User: The target is an ACT domain-containing protein: MKERIVITVIGADKTGIVANVSTKLSELKLNIIDITQKVFEDNIFAMIMLVEVEKNVDIKKLQEEFKVFEGKIGVKVFLQHEEIFKTMHRI

The starting minibinder is: SDAYVLRKAMLAAVLLKRIRANFGPSGAGRRLSAAMEEVVTAFYGERFGRTEREKRLFRRLFRELLQ

Folding the sequences together gives this model.
Amino acid sequence: MKERIVITVIGADKTGIVANVSTKLSELKLNIIDITQKVFEDNIFAMIMLVEVEKNVDIKKLQEEFKVFEGKIGVKVFLQHEEIFKTMHRI
Amino acid sequence: SDAYVLRKAMLAAVLLKRIRANFGPSGAGRRLSAAMEEVVTAFYGERFGRTEREKRLFRRLFRELLQ
């Protein structure tokens, strides 16, 4: 059964941010379920994505993959598992 | 259900608090954090709240958790 994570991207707007993030996710074989993005008046790009991942994904390892990406593109990337409270908040 | 909305508000608040901590309280940092707050609010308010009641509840809980 697949799980979901939330990925956010923020930094100075520049051409190709979405394309580069999407390419990286494709290389990792991760499917984007939903995306919201906006460019702000002071040249800030902000984006949040819901991404499908395999059960028991290693979030720390994924964060490391995006750490190198941050340096190349000049944005910050935050990953968070959607289901972090599932076991604590079940019915 | 209200538990589902609370869970989403908690996830959104944790995310935004991490972002705020990363950028700090400078003027530039506050602008970056405010930009992400708007995107997070739109994402959860427009895409996961199915009724107006749930959307209002999400916004209230999210605001309270950020305080």
């Amino acid at each position: 059964m697949k799980e979901r994570i939330v990925i956010t991207v923020i930094g100075a707007d520049k051409t190709g941010i979405v394309a580069n993030v999407s390419t990286k996710l494709s290389e990792l074989k991760l499917n984007i379920i939903d995306i919201t993005q906006k460019v702000f008046e002071d040249n800030i790009f902000a984006m949040i994505m819901l991404v499908e991942v395999e059960k028991n994904v290693d979030i720390k390892k994924l964060q490391e993959e995006f750490k190198v990406f941050e340096g190349k593109i000049g944005v910050k990337v935050f990953l968070q598992h959607e289901e972090i409270f599932k076991t604590m908040h079940r019915i | 259900s209200d538990a589902y909305v609370l869970r989403k508000a908690m996830l959104a608040a944790v995310l935004l608090k991490r972002i705020r901590a990363n950028f700090g309280p400078s003027g530039a940092g506050r602008r970056l954090s405010a930009a992400m707050e708007e995107v997070v609010t739109a994402f959860y308010g427009e895409r996961f709240g199915r009724t107006e009641r749930e959307k209002r509840l999400f916004r209230r809980l999210f605001r309270e958790l950020l305080q």

Model: All structures and binding effects here come from computation, not measurement.

User: The first step puts arginine in place of the binder's Glu46. What happens?

Model: Glu46, on helix 2, has no steady target contact. Predicted binding is improved, and this variant becomes the reference. Arginine forms a salt bridge with target Asp34 and a hydrogen bond with Thr36, so a positive charge probably suits this acidic spot.

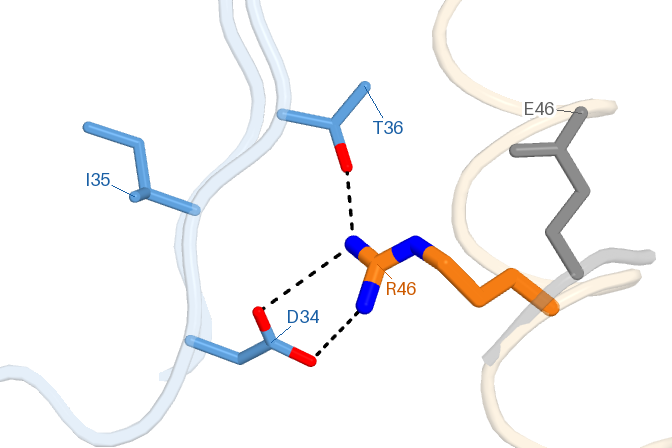
Arginine in place of Glu46 near target Asp34 and Thr36, with the old side chain gray, the new orange and the target blue. Here and below, any dashes link polar atoms that lie close in one sampled model; a bond that most other predictions lack is treated as absent in the text.

User: What about alanine in place of Leu15?

Model: Leu15, on helix 1, rests against target Thr8. The variant comes out far behind in the prediction. Alanine's backbone hydrogen-bonds to target Gln80, but nearby binder residues lose contacts with target Gln80, Glu82 and Phe85. Leucine's bulk may help seat the helix.

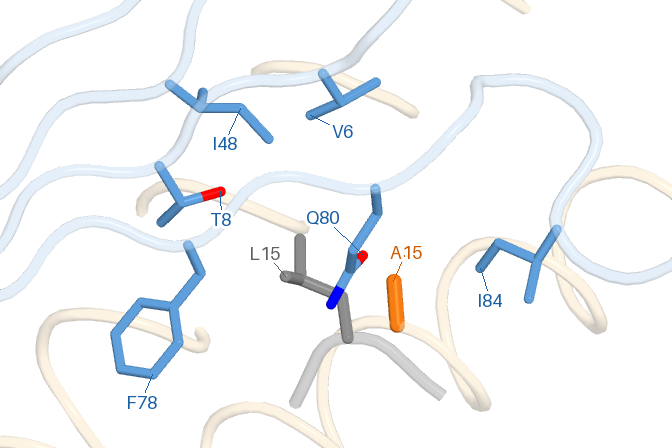
Alanine in place of Leu15, near target Thr8 and Gln80.

User: And asparagine in place of Arg31?

Model: Arg31, on helix 2, forms a salt bridge with target Asp42. The modelled interaction gets much weaker. Asparagine makes a hydrogen bond there instead, though losing the charge pair may not explain so large a drop.

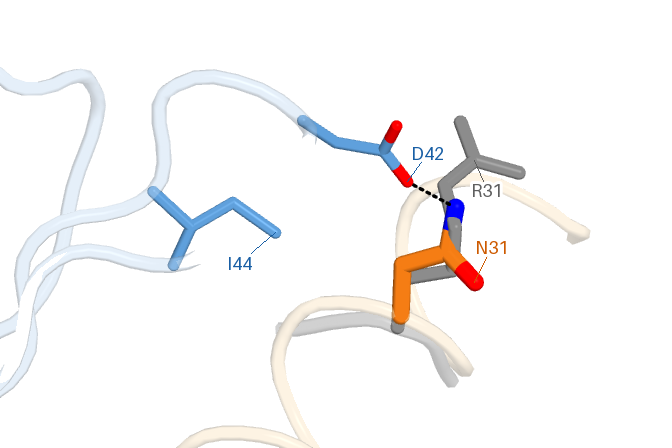
Asparagine in place of Arg31, near target Asp42 and Ile44.

User: How does leucine in place of Asn22 fare?

Model: Asn22, on helix 1, lies against target Phe78. Predicted binding is sharply reduced. Leucine touches both Phe78 and Lys76 on the target, so lost packing is an unlikely cause. A polar residue may be preferable beside the lysine.

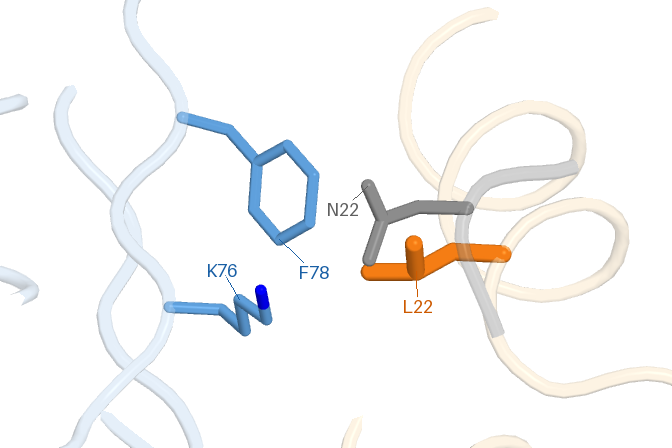
Leucine in place of Asn22, near target Lys76 and Phe78.

User: What about glutamate in place of Arg18, with histidine in place of Ile19?

Model: Arg18 hydrogen-bonds to the backbone of target Leu79, and Ile19 contacts target Phe78. Together the edits are expected to hurt. Histidine keeps that contact and hydrogen-bonds to target Thr8, but glutamate finds no steady partner. The lost backbone bond could matter, although the two effects cannot be separated.

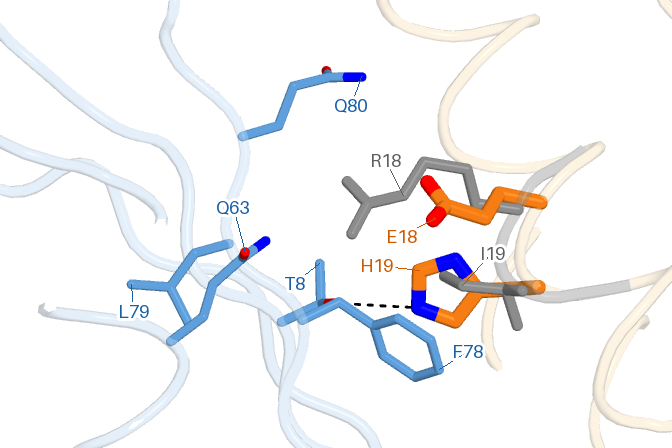
Glutamate in place of Arg18 and histidine in place of Ile19, near target Thr8, Phe78 and Leu79.

User: And proline in place of Ala35?

Model: Ala35 sits against target Phe40. This is a far poorer predicted binder. Its position on the target is too uncertain to assign contacts. Proline lacks a backbone amide hydrogen and plausibly disrupts helix 2.

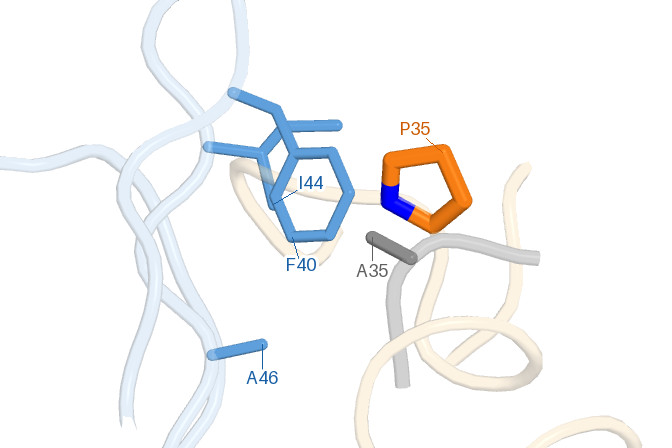
Proline in place of Ala35, overlaid on the reference pose near target Phe40.

User: What does alanine in place of Met36 do?

Model: Met36 reaches Thr8, Ile10 and Ala46 on the target's strands. The variant comes out ahead in the prediction and becomes the reference, retaining Arg46. Alanine touches only Ile10, while binder Leu32 gains contact with target Gly11. A small side chain may let the helix settle more comfortably, despite some lost packing.

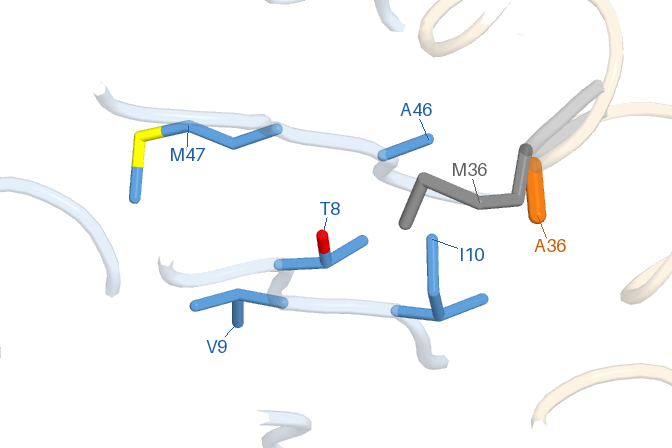
Alanine in place of Met36, near target Thr8, Ile10 and Ala46.

User: How about phenylalanine in place of Met10?

Model: Met10, on helix 1, only grazes target Met88. Predicted binding is essentially unchanged, so the reference stands. The ring meets target Ile84 and Met88, contacts that apparently add little.

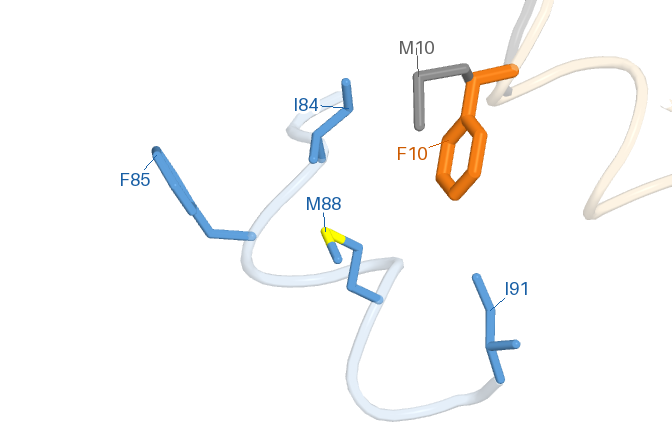
Phenylalanine in place of Met10, near target Ile84 and Met88.

User: And glutamate in place of Met10?

Model: Starting from the same glancing contact, the prediction again comes out about level. Glutamate has no lasting target contact, suggesting a tolerant, peripheral position. Methionine stays.

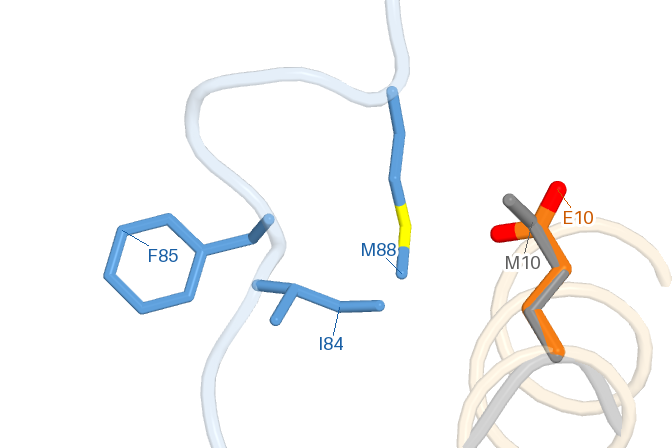
Glutamate in place of Met10, near target Phe85 and Met88.

User: This step puts histidine in place of Asn22 and alanine in place of Arg31. What follows?

Model: Asn22 touches target Phe78, and Arg31 pairs with target Asp42. The modelled interaction holds about steady, and neither edit is kept. Histidine contacts target Lys76 and Phe78, while alanine just brushes target Ile44. Either the salt bridge is dispensable or histidine offsets its loss.

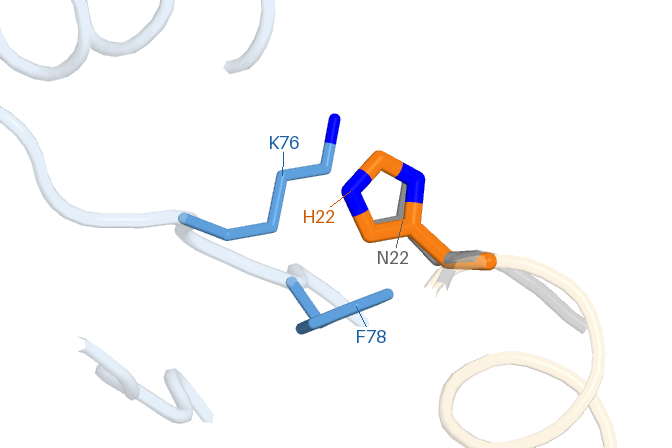
Histidine in place of Asn22, near target Lys76 and Phe78.

User: What about proline in place of Arg18, with leucine in place of Ala36?

Model: Arg18 bonds to the target's Leu79 backbone, and Ala36 touches target Ile10. Predicted binding is greatly reduced. Proline loses that bond and only skims target Gln80, while leucine reaches target Thr8 and Ile10. A distorted helix 1, crowding at position 36, or both could be responsible.

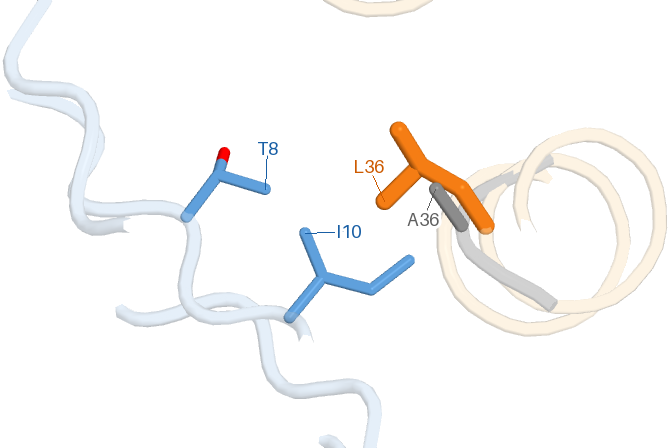
Leucine in place of Ala36, near target Thr8 and Ile10.

User: And methionine in place of Arg7?

Model: Arg7, early in helix 1, has no consistent target partner. The edit is expected to hurt badly. No reliable bound arrangement emerges, so contacts cannot explain the loss.

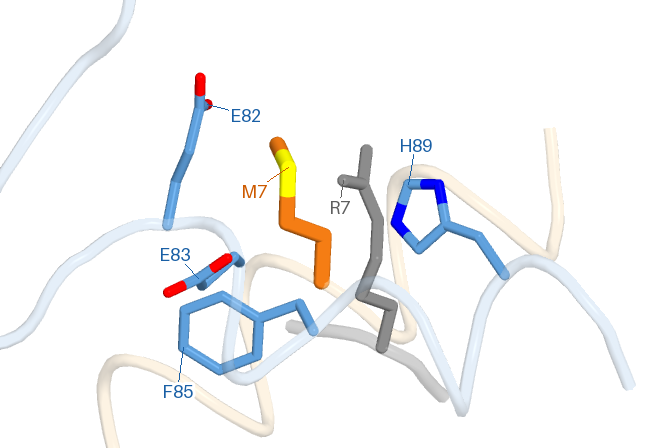
Methionine in place of Arg7, near target Glu82 and Glu83.

User: What about tyrosine in place of Arg7?

Model: Replacing the same unpartnered arginine gives a poorer predicted binder. Yet tyrosine hydrogen-bonds to the target's Glu82 backbone and leans on Phe85. Both replacements remove a positive charge near target Glu82 and Glu83, so longer-range attraction may matter.

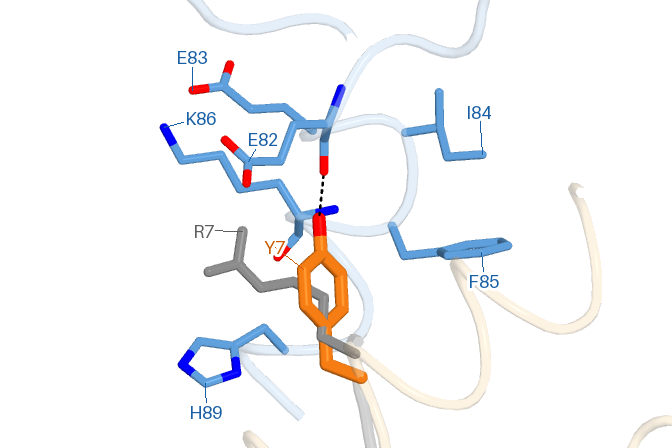
Tyrosine in place of Arg7, near target Glu82 and Phe85.

User: How does glutamine in place of Leu32 fare?

Model: Leu32, on helix 2, covers target Ile10, Gly11 and Ile44. The modelled interaction gets weaker. Glutamine still reaches both isoleucines, but its polar amide probably matches this greasy patch less well.

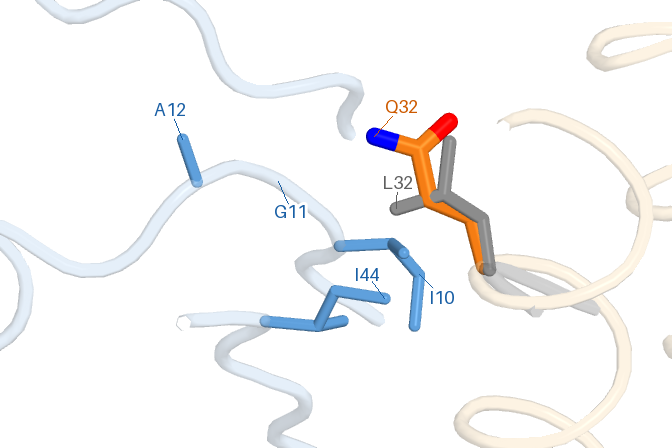
Glutamine in place of Leu32, near target Ile10 and Ile44.

User: And leucine in place of Phe23?

Model: Phe23, on helix 1, contacts target Ile10, Lys76 and Phe78. Predicted binding is about the same, and phenylalanine stays. Leucine makes only faint contact with Lys76, suggesting that the ring's packing is not essential.

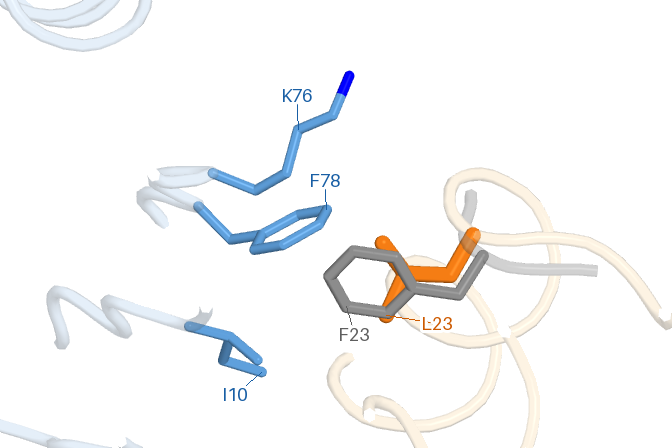
Leucine in place of Phe23, near target Ile10, Lys76 and Phe78.

User: What does tryptophan in place of Leu15 do?

Model: In the current reference, Leu15 makes a backbone hydrogen bond to target Gln80. The variant falls far behind in the prediction. Tryptophan presses against target Phe78, Leu79 and Gln80, while binder Leu11 and Arg18 lose their hydrogen bonds to that strand. The large ring probably displaces its neighbours.

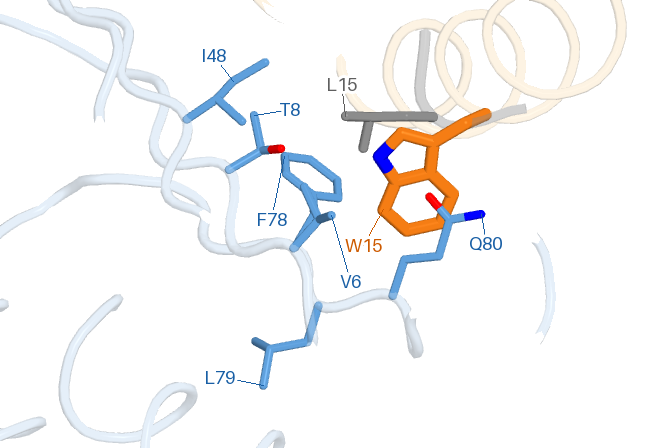
Tryptophan in place of Leu15, near target Phe78, Leu79 and Gln80.

User: How about threonine in place of Ala42?

Model: Ala42, on helix 2, scarcely reaches target Thr36. The edit makes little difference to predicted binding and is not kept. Threonine rests more fully on Thr36, so there seems to be room but little to gain.

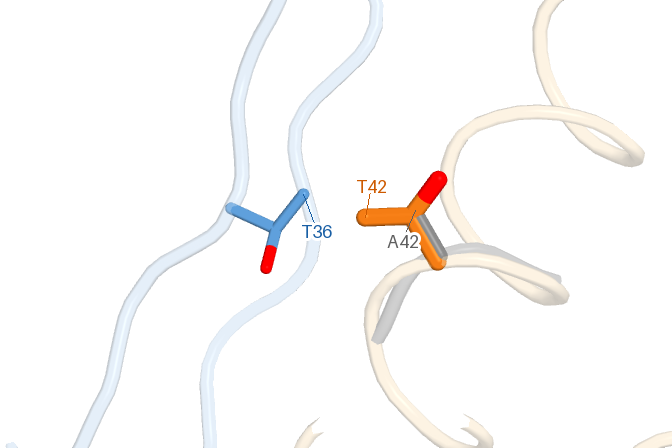
Threonine in place of Ala42, near target Thr36.

User: And phenylalanine in place of Leu32?

Model: Leu32 lies over target Ile10, Gly11 and Ile44. The two designs are roughly tied in the prediction, so leucine stays. Phenylalanine covers the same residues. Given the glutamine result, hydrophobicity seems to matter more here than exact shape.

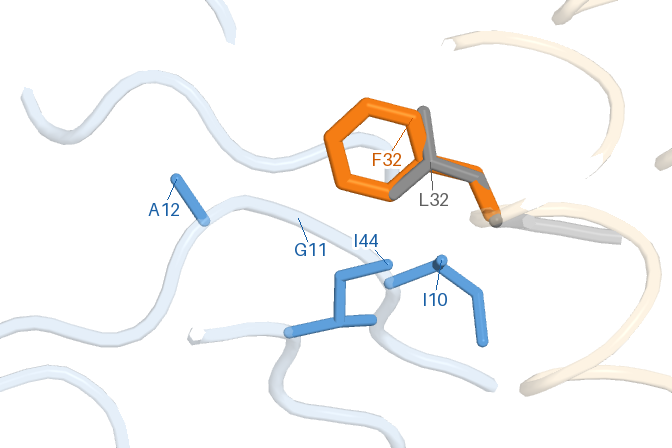
Phenylalanine in place of Leu32, near target Ile10, Gly11 and Ile44.

User: What about alanine in place of Leu11, with tyrosine in place of Phe48?

Model: Leu11 touches target Glu82 and Ile84 and makes a backbone hydrogen bond to Gln80, while Phe48 has no steady target contact. Predicted binding is greatly improved, and both edits enter the reference. Alanine keeps the backbone bond and nestles against target Ile84 and Phe85. Tyrosine touches and hydrogen-bonds to target Glu82. Binder Lys8 gains a salt bridge with target Glu83, and binder Val14 meets target Ile84 and Phe85. The smaller residue may admit this target loop while the new hydroxyl holds it, but neither edit can be credited alone.

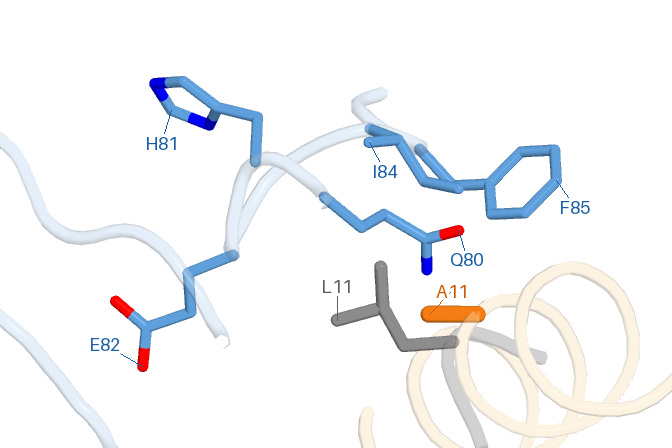
Alanine in place of Leu11, near target Gln80, Ile84 and Phe85.

User: Which design is best overall?

Model: The one carrying Ala11, Ala36, Arg46 and Tyr48, a far better predicted binder than the start: SDAYVLRKAMAAAVLLKRIRANFGPSGAGRRLSAAAEEVVTAFYGRRYGRTEREKRLFRRLFRELLQ

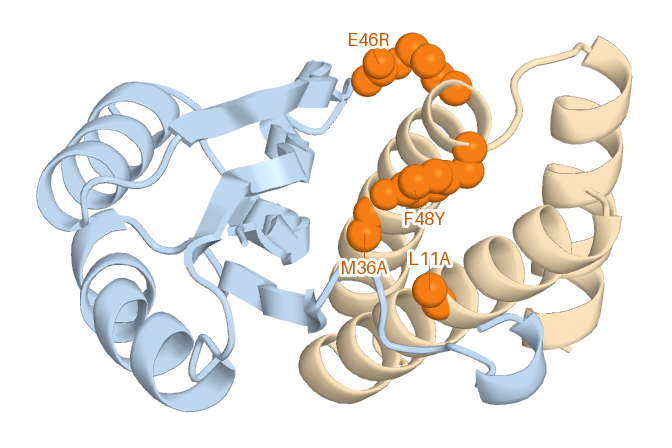
The final complex, with the target pale blue, the binder pale orange and side chains that differ from the start as orange spheres.

User: What does this target want from a binder?

Model: The predictions favor a hydrophobic face against the target's strands, bordered by polar partners. On binder helix 2, that means leucine or phenylalanine at 32, a small residue at 36, and arginine at 46 for target Asp34. Binder Val39 and Phe43 also cover the strands, though no step varies them.

On helix 1, they favor arginine at 7, leucine at 15 and a polar residue at 22. Paired edits support keeping binder Arg18 and combining Ala11 with Tyr48 beside the target's Glu82 loop. Binder positions 10, 23 and 42 tolerate the replacements tried.

The predictions argue against proline within the helices, glutamine at 32, asparagine at 31, leucine at 22, and either shrinking or greatly enlarging residue 15. Matching size and charge appears to count for more than adding contacts.